# Mutations in a nanobody designed against Sm D2

The target was small nuclear ribonucleoprotein Sm D2 from Schizosaccharomyces pombe.

Target sequence: MADLVDKPRSELSEIELARLEEYEFSAGPLSVLQQAVKNHDQVLINCRNNKKLLARVKAFDRHSNMVLENVKEMWTEKKRTASGKKGKAINKDRFISKMFLRGDGVVLVVRIPSA

Starting nanobody, numbered sequentially along the chain: EVQLVESGGGLVQPGGSLRLSCAASGFPIGVDWSSWVRQAPGKGLEWIGRISNRGTTNYNPSLKSLVTISRDNSKNTLYLQMNSLRAEDTATYYCARAFEVLFVRQGRSGIAMIYWGQGTTVTVSS

Predicted complex (target, then binder):
């Protein structure tokens, strides 16, 4: 396995690519997502648009594109007061039963283990 | 609610030993990672070490010979054993509940400390 990790992916056979991908999902950084899927854990996702998602990961790929279920989308809005100044922050949320999330919109993912 | 409460701090003489406790409530201490961090007066935070749900420990290399982290899941409590204490070990000691995090842009993962206790103060002085 270690010799496959050091080779360019263009030099690997289809079988070798499958083995490398399995290793990367078990041992590499994407193991965070793999464990969340296997254990049915929730994740907290910080997105580039300043929204946070509390969700379960149904599926993902090597680019951190994700299919999410039972999503609580959370964000903060500021309203202007009657005087026109910025008012206090108001926390908002909504529920989404299923969504696709592009990995390029993700800053970080926190795995929240179930008890 | 998730709570962590440190105890066992106090005054200790140089060369002495001390065991700190961190009582957890609202979650089982053994479900994820737990960490110890300290902050000397006027200084930044210094990571001491952590223990995984499986009992695997990792330590700050500069402190590895002086500290031992352990956990008692039946008492829902994390411990920090410190030996051969020196004046430079004077600090407020915090325990933290930590989670595995994927940093997508960096292509890296790590352990982030999310819930922290209030801290317990250790003073090493003759």
């Amino acid at each position: 396995m270690a010799d496959l990790v050091d080779k360019p992916r263009s030099e690997l056979s289809e079988i070798e690519l499958a083995r490398l991908e399995e290793y990367e999902f078990s041992a590499g950084p994407l193991s965070v997502l793999q464990q969340a899927v296997k254990n049915h854990d929730q994740v907290l996702i910080n997105c580039r648009n300043n929204k946070k998602l509390l969700a379960r990961v149904k599926a993902f790929d090597r680019h951190s594109n994700m299919v999410l279920e039972n999503v609580k989308e959370m964000w903060t809005e500021k309203k202007r007061t009657a005087s026109g100044k910025k008012g206090k922050a108001i926390n908002k949320d909504r529920f989404i039963s299923k969504m696709f999330l592009r990995g390029d919109g993700v800053v970080l993912v926190v795995r929240i283990p179930s008890a | 609610e998730v709570q962590l409460v440190e105890s066992g701090g106090g005054l200790v003489q140089p060369g002495g030993s001390l065991r700190l406790s961190c009582a957890a409530s609202g979650f089982p201490i053994g479900v994820d990672w737990s960490s110890w961090v300290r902050q000397a007066p006027g200084k930044g935070l210094e990571w001491i070490g952590r223990i995984s749900n499986r009992g695997t420990t990792n330590y700050n290399p500069s402190l590895k010979s002086l500290v031992t982290i352990s956990r008692d899941n039946s008492k829902n409590t994390l411990y920090l054993q410190m030996n051969s204490l020196r004046a430079e070990d004077t600090a407020t000691y915090y325990c933290a509940r930590a989670f595995e995090v994927l940093f997508v842009r960096q292509g890296r993962s790590g352990i982030a400390m999310i819930y922290w206790g209030q801290g317990t103060t250790v003073t090493v002085s003759s």

All structures and binding effects were computed, and would need confirmation by experiment.

Variant 1. With M113P in CDR3, predicted binding went up, and this variant became the running best. Neither methionine nor proline made a steady target contact, but neighbouring binder Ile114 now lay against target Val110. Proline restricts the backbone and may have helped by shaping the loop.

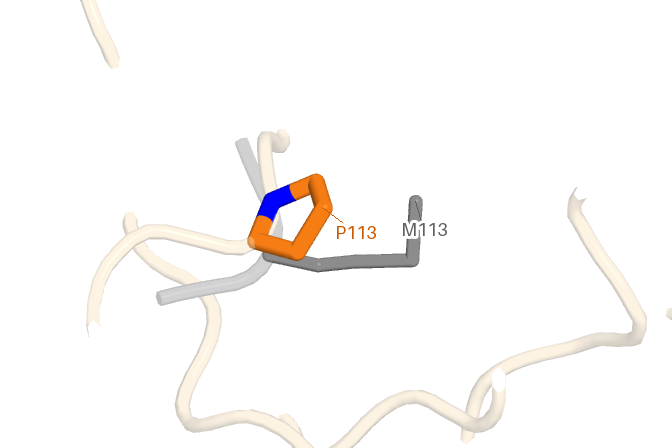
M113P, with the old side chain gray and the new one orange; target residues, blue in close-ups, are too distant to appear here. The close-ups each come from a single predicted structure, whose polar contacts are dashed; a bond that most other predictions lack is treated as absent in the text.

Variant 2. On this prediction, F99M, E100Q, L102M and I114Y together would make binding far weaker, and they were not kept. These CDR3 positions had supplied hydrophobic contacts, backbone hydrogen bonds and a salt bridge to target Arg111. Neutral glutamine cannot form that bridge, but the complex could not be modelled reliably, and no single mutation could be blamed.

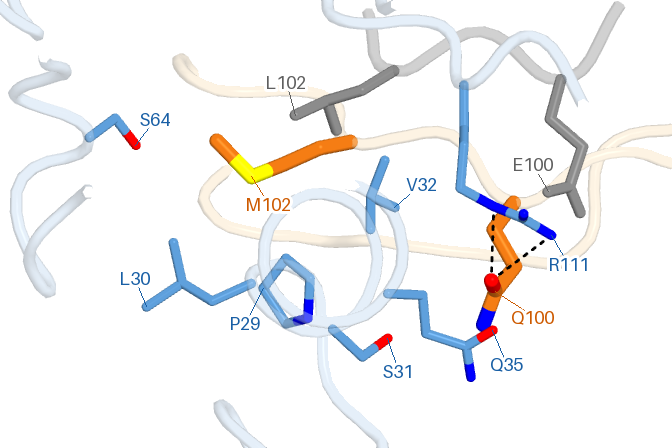
L102M and E100Q, with target Pro29 to Val32, Gln35, Ser64 and Arg111.

Variant 3. Introduced into the running best, S34M, L102F and A112V produced a slight gain in predicted binding and were carried forward. Binder Phe102 kept the leucine's contacts with target Pro29, Val32, Leu33 and Val109, including the backbone hydrogen bond to Val109, and also reached Leu30. The larger ring may have filled this hydrophobic patch better, although it was not tested alone. Binder positions 34 and 112 remained without steady contacts, while binder Val104 lost target Ser64 and binder Ile114 lost target Val110.

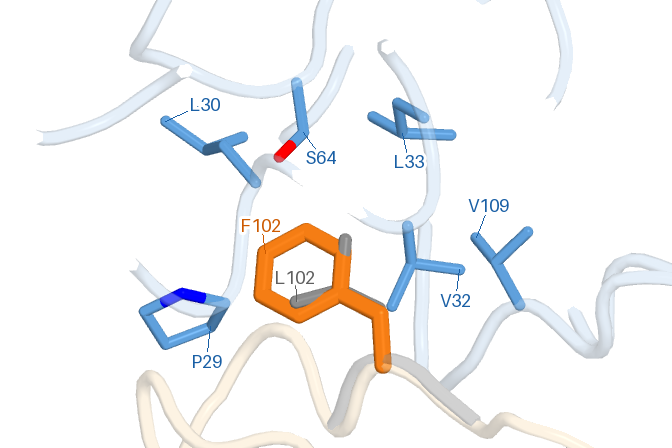
L102F, with target Pro29, Leu30, Val32, Leu33, Ser64 and Val109.

Variant 4. With V101W, computed binding went down sharply, and valine was retained. Binder Val101 had rested against Leu108 and Val110 on a target strand. The variant gave no dependable bound structure; the much larger indole probably lacked room there.

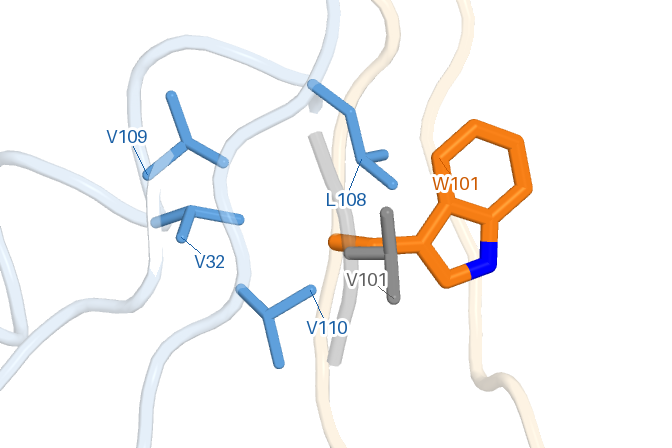
V101W, with target Val32, Leu108, Val109 and Val110.

Variant 5. F99Y, F102W and V104Y were predicted to make binding far weaker and were discarded. Binder Phe99 had contacted target Val110 and Pro113, binder Phe102 the patch around target Leu30, and binder Val104 target Val106 and Val107. Enlarging all three side chains may have crowded the interface, but the modelled placement was too uncertain to show this.

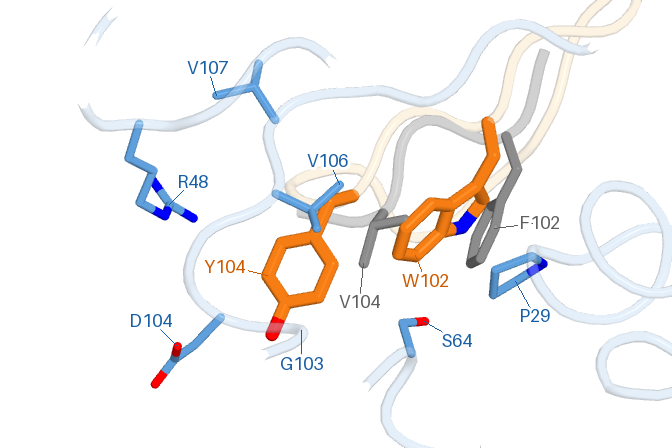
F102W and V104Y, with the old binder overlaid on the new pose and target residues including Pro29, Ser64, Val106 and Val107.

Variant 6. Added to the running best, G107F produced a gain in modelled binding and was adopted. The CDR3 glycine had only grazed target Pro29, whereas phenylalanine settled against both Pro29 and Leu30, plausibly burying more of this nonpolar helical surface. Binder Ile114 also regained target Val110.

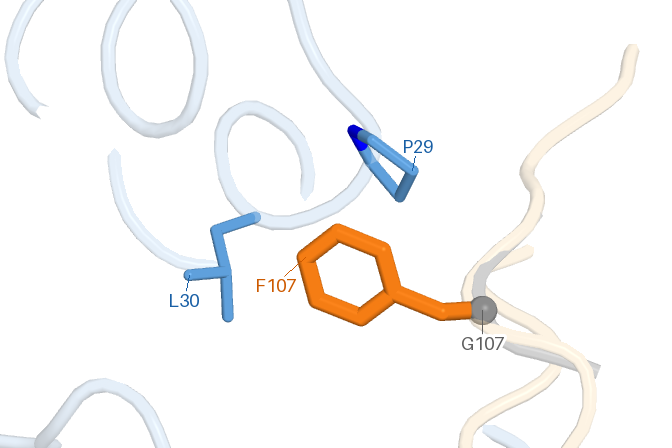
G107F, with target Pro29 and Leu30.

Variant 7. With R105W, predicted binding went down, so arginine stayed. Binder Arg105 had lain against target Arg48 despite their shared positive charge. Tryptophan kept the contact without the repulsion, but binder Asp32 lost target Pro113 and binder Ile114 lost target Val110. Those losses may have outweighed any electrostatic relief.

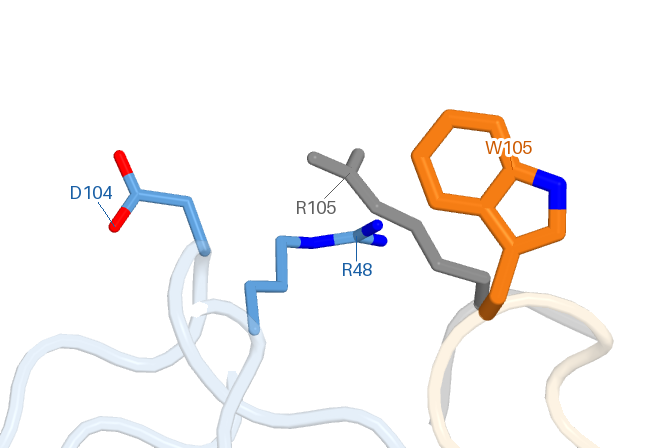
R105W, with target Arg48 and Asp104.

Variant 8. On this prediction, G30R, N58T and S109R would leave binding about the same, and the running best stood. Binder residue 109 exchanged target Pro29 for Val32, binder Arg30 only brushed target Ala115, and position 58 in CDR2 made no steady contact. Binder Pro28 and Val31 gained contacts with target Ala115 and Pro113, respectively, and binder Arg105 hydrogen-bonded to the backbone of target Gly103. Loss of the binder Asp32 and Ile114 contacts may have offset these additions.

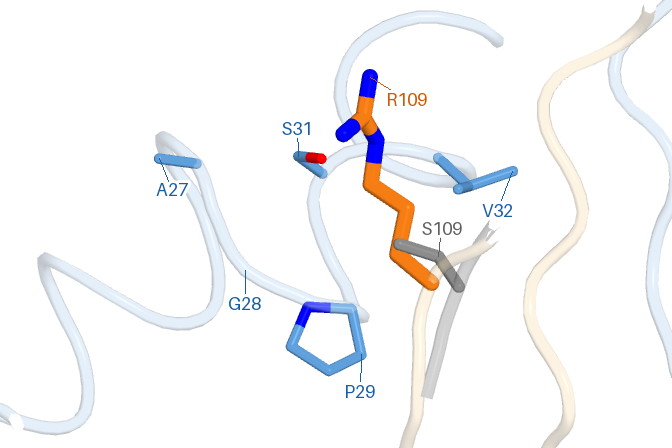
S109R, with target Ala27, Gly28, Pro29, Ser31 and Val32.

Variant 9. Introduced into CDR1, D32S produced a loss in computed binding and was dropped. Aspartate had touched target Pro113, whereas the smaller serine made no lasting contact. Binder Glu100 gained packing against target Arg111, but binder Phe99 and Ile114 parted from target Ile112 and Val110, respectively. The aspartate may therefore have helped to position CDR3.

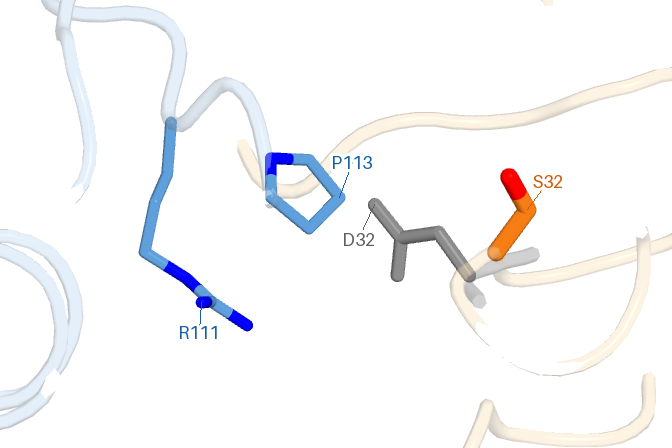
D32S, with target Arg111 and Pro113.

Variant 10. With E100V, F102M, F107L and R108I, modelled binding went down, and none was retained. Binder Val100 kept the backbone hydrogen bond to target Arg111 but lost the salt bridge. Binder Met102 likewise kept its hydrogen bond to target Val109 but no longer packed against it. Binder Leu107 reached target Pro29 without Leu30, and binder residue 108 still only skimmed Pro29. The binder Phe99 and Ile114 contacts lost in variant 9 disappeared again, so several losses may have added up.

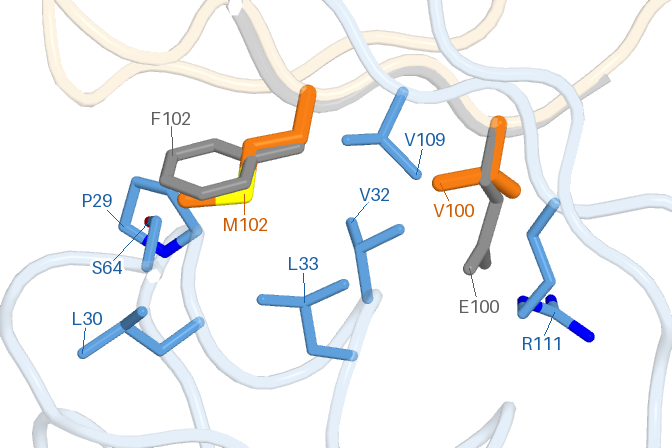
F102M and E100V, with target residues including Pro29, Leu30, Val109 and Arg111.

Variant 11. R105Q was predicted to make little difference to binding and was not adopted. Glutamine removed the positive charge beside target Arg48 and hydrogen-bonded to the backbone of target Gly103 and Val106. Binder Asp32, Phe99 and Val101, however, lost target Pro113, Ile112 and Val110, respectively, which may have cancelled the benefit.

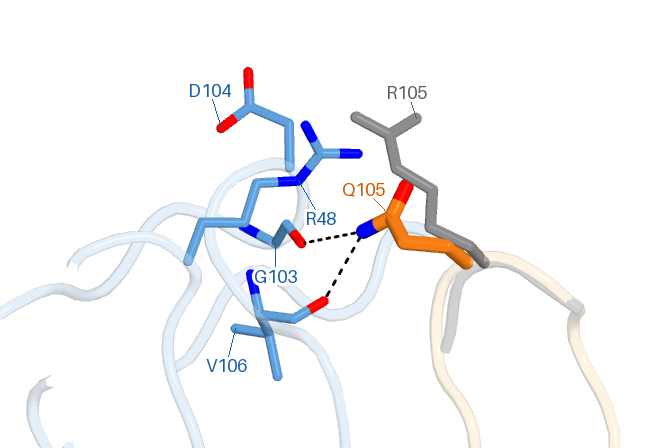
R105Q, with target Arg48, Gly103, Asp104 and Val106.

Variant 12. In the running best, V31M, E100D, R105Y and I114M produced a large loss in predicted binding and were set aside. Binder Val31 had lightly touched target Pro113 and Ala115, while binder Glu100, Arg105 and Ile114 had met target Arg111, Arg48 and Val110, respectively. The shorter aspartate might have strained the salt bridge, but without a trustworthy bound model the cause remained unresolved.

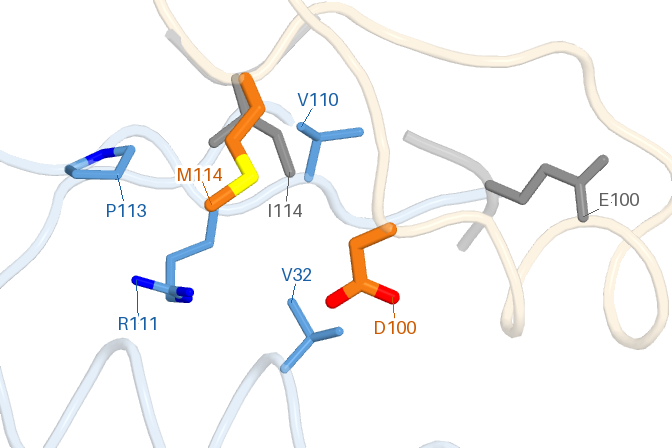
I114M and E100D, with the old binder overlaid on the new pose and target Val32, Val110, Arg111 and Pro113.

Variant 13. With V101L, V104Y, R105E and R108F, computed binding fell steeply, leaving the running best unchanged. The binder valines had lain along target Val106 to Val110, and binder Arg108 had been marginal. Glutamate could in principle have paired with target Arg48, but no reliable complex emerged. As in variants 4 and 5, enlarging a valine may have disrupted the fit along the strand.

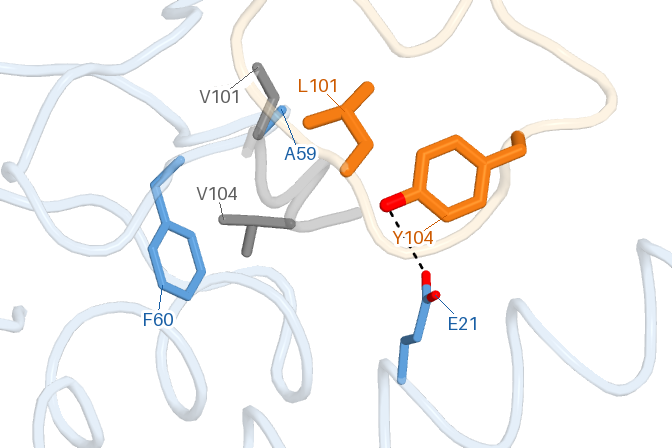
V104Y and V101L, with the old binder overlaid on the new pose and target Glu21, Ala59 and Phe60.

Variant 14. On this prediction, G30R, W33Y, S109R and I114L would make binding slightly stronger, and they were kept. Binder Arg109 again contacted target Val32 in place of Pro29, and binder Leu114 preserved the contact with target Val110. Binder positions 30 and 33 had no steady contacts; nearby, Pro28 gained target Ala115 and Asp32 lost target Pro113. Keeping the Val110 contact may have distinguished this variant from variant 8, although no mutation was isolated.

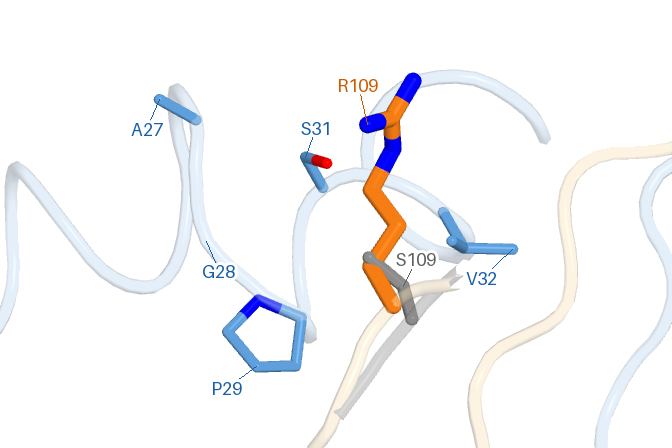
S109R, shown with target Ala27 to Pro29, Ser31 and Val32.

Variant 14 was the best design overall, with far stronger predicted binding than the start and a confidently modelled interface. It carried G30R, W33Y, S34M, L102F, G107F, S109R, A112V, M113P and I114L.

Final sequence: EVQLVESGGGLVQPGGSLRLSCAASGFPIRVDYMSWVRQAPGKGLEWIGRISNRGTTNYNPSLKSLVTISRDNSKNTLYLQMNSLRAEDTATYYCARAFEVFFVRQFRRGIVPLYWGQGTTVTVSS

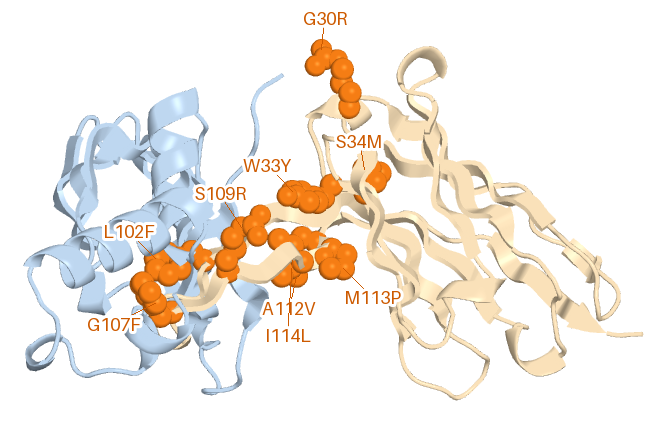
The final complex, with the target pale blue, the binder pale orange and side chains differing from the start as orange spheres.

The predictions favored a CDR3 running along the target strand, with backbone hydrogen bonds from binder positions 100, 102 and 104 to target Arg111, Val109 and Val107. On the binder, they favored phenylalanine at 107, and probably 102, against the hydrophobic target helix, compact valine at 101 and proline at 113. The best design also kept Glu100 for the salt bridge and nonpolar side chains at 99, 103, 104 and 114, although none was varied alone. The predictions argued against tryptophan at binder 101 or 105, serine at 32 and, less certainly, tyrosine at 104 or replacement of Glu100. Removing the like charge near target Arg48 brought no predicted gain by itself.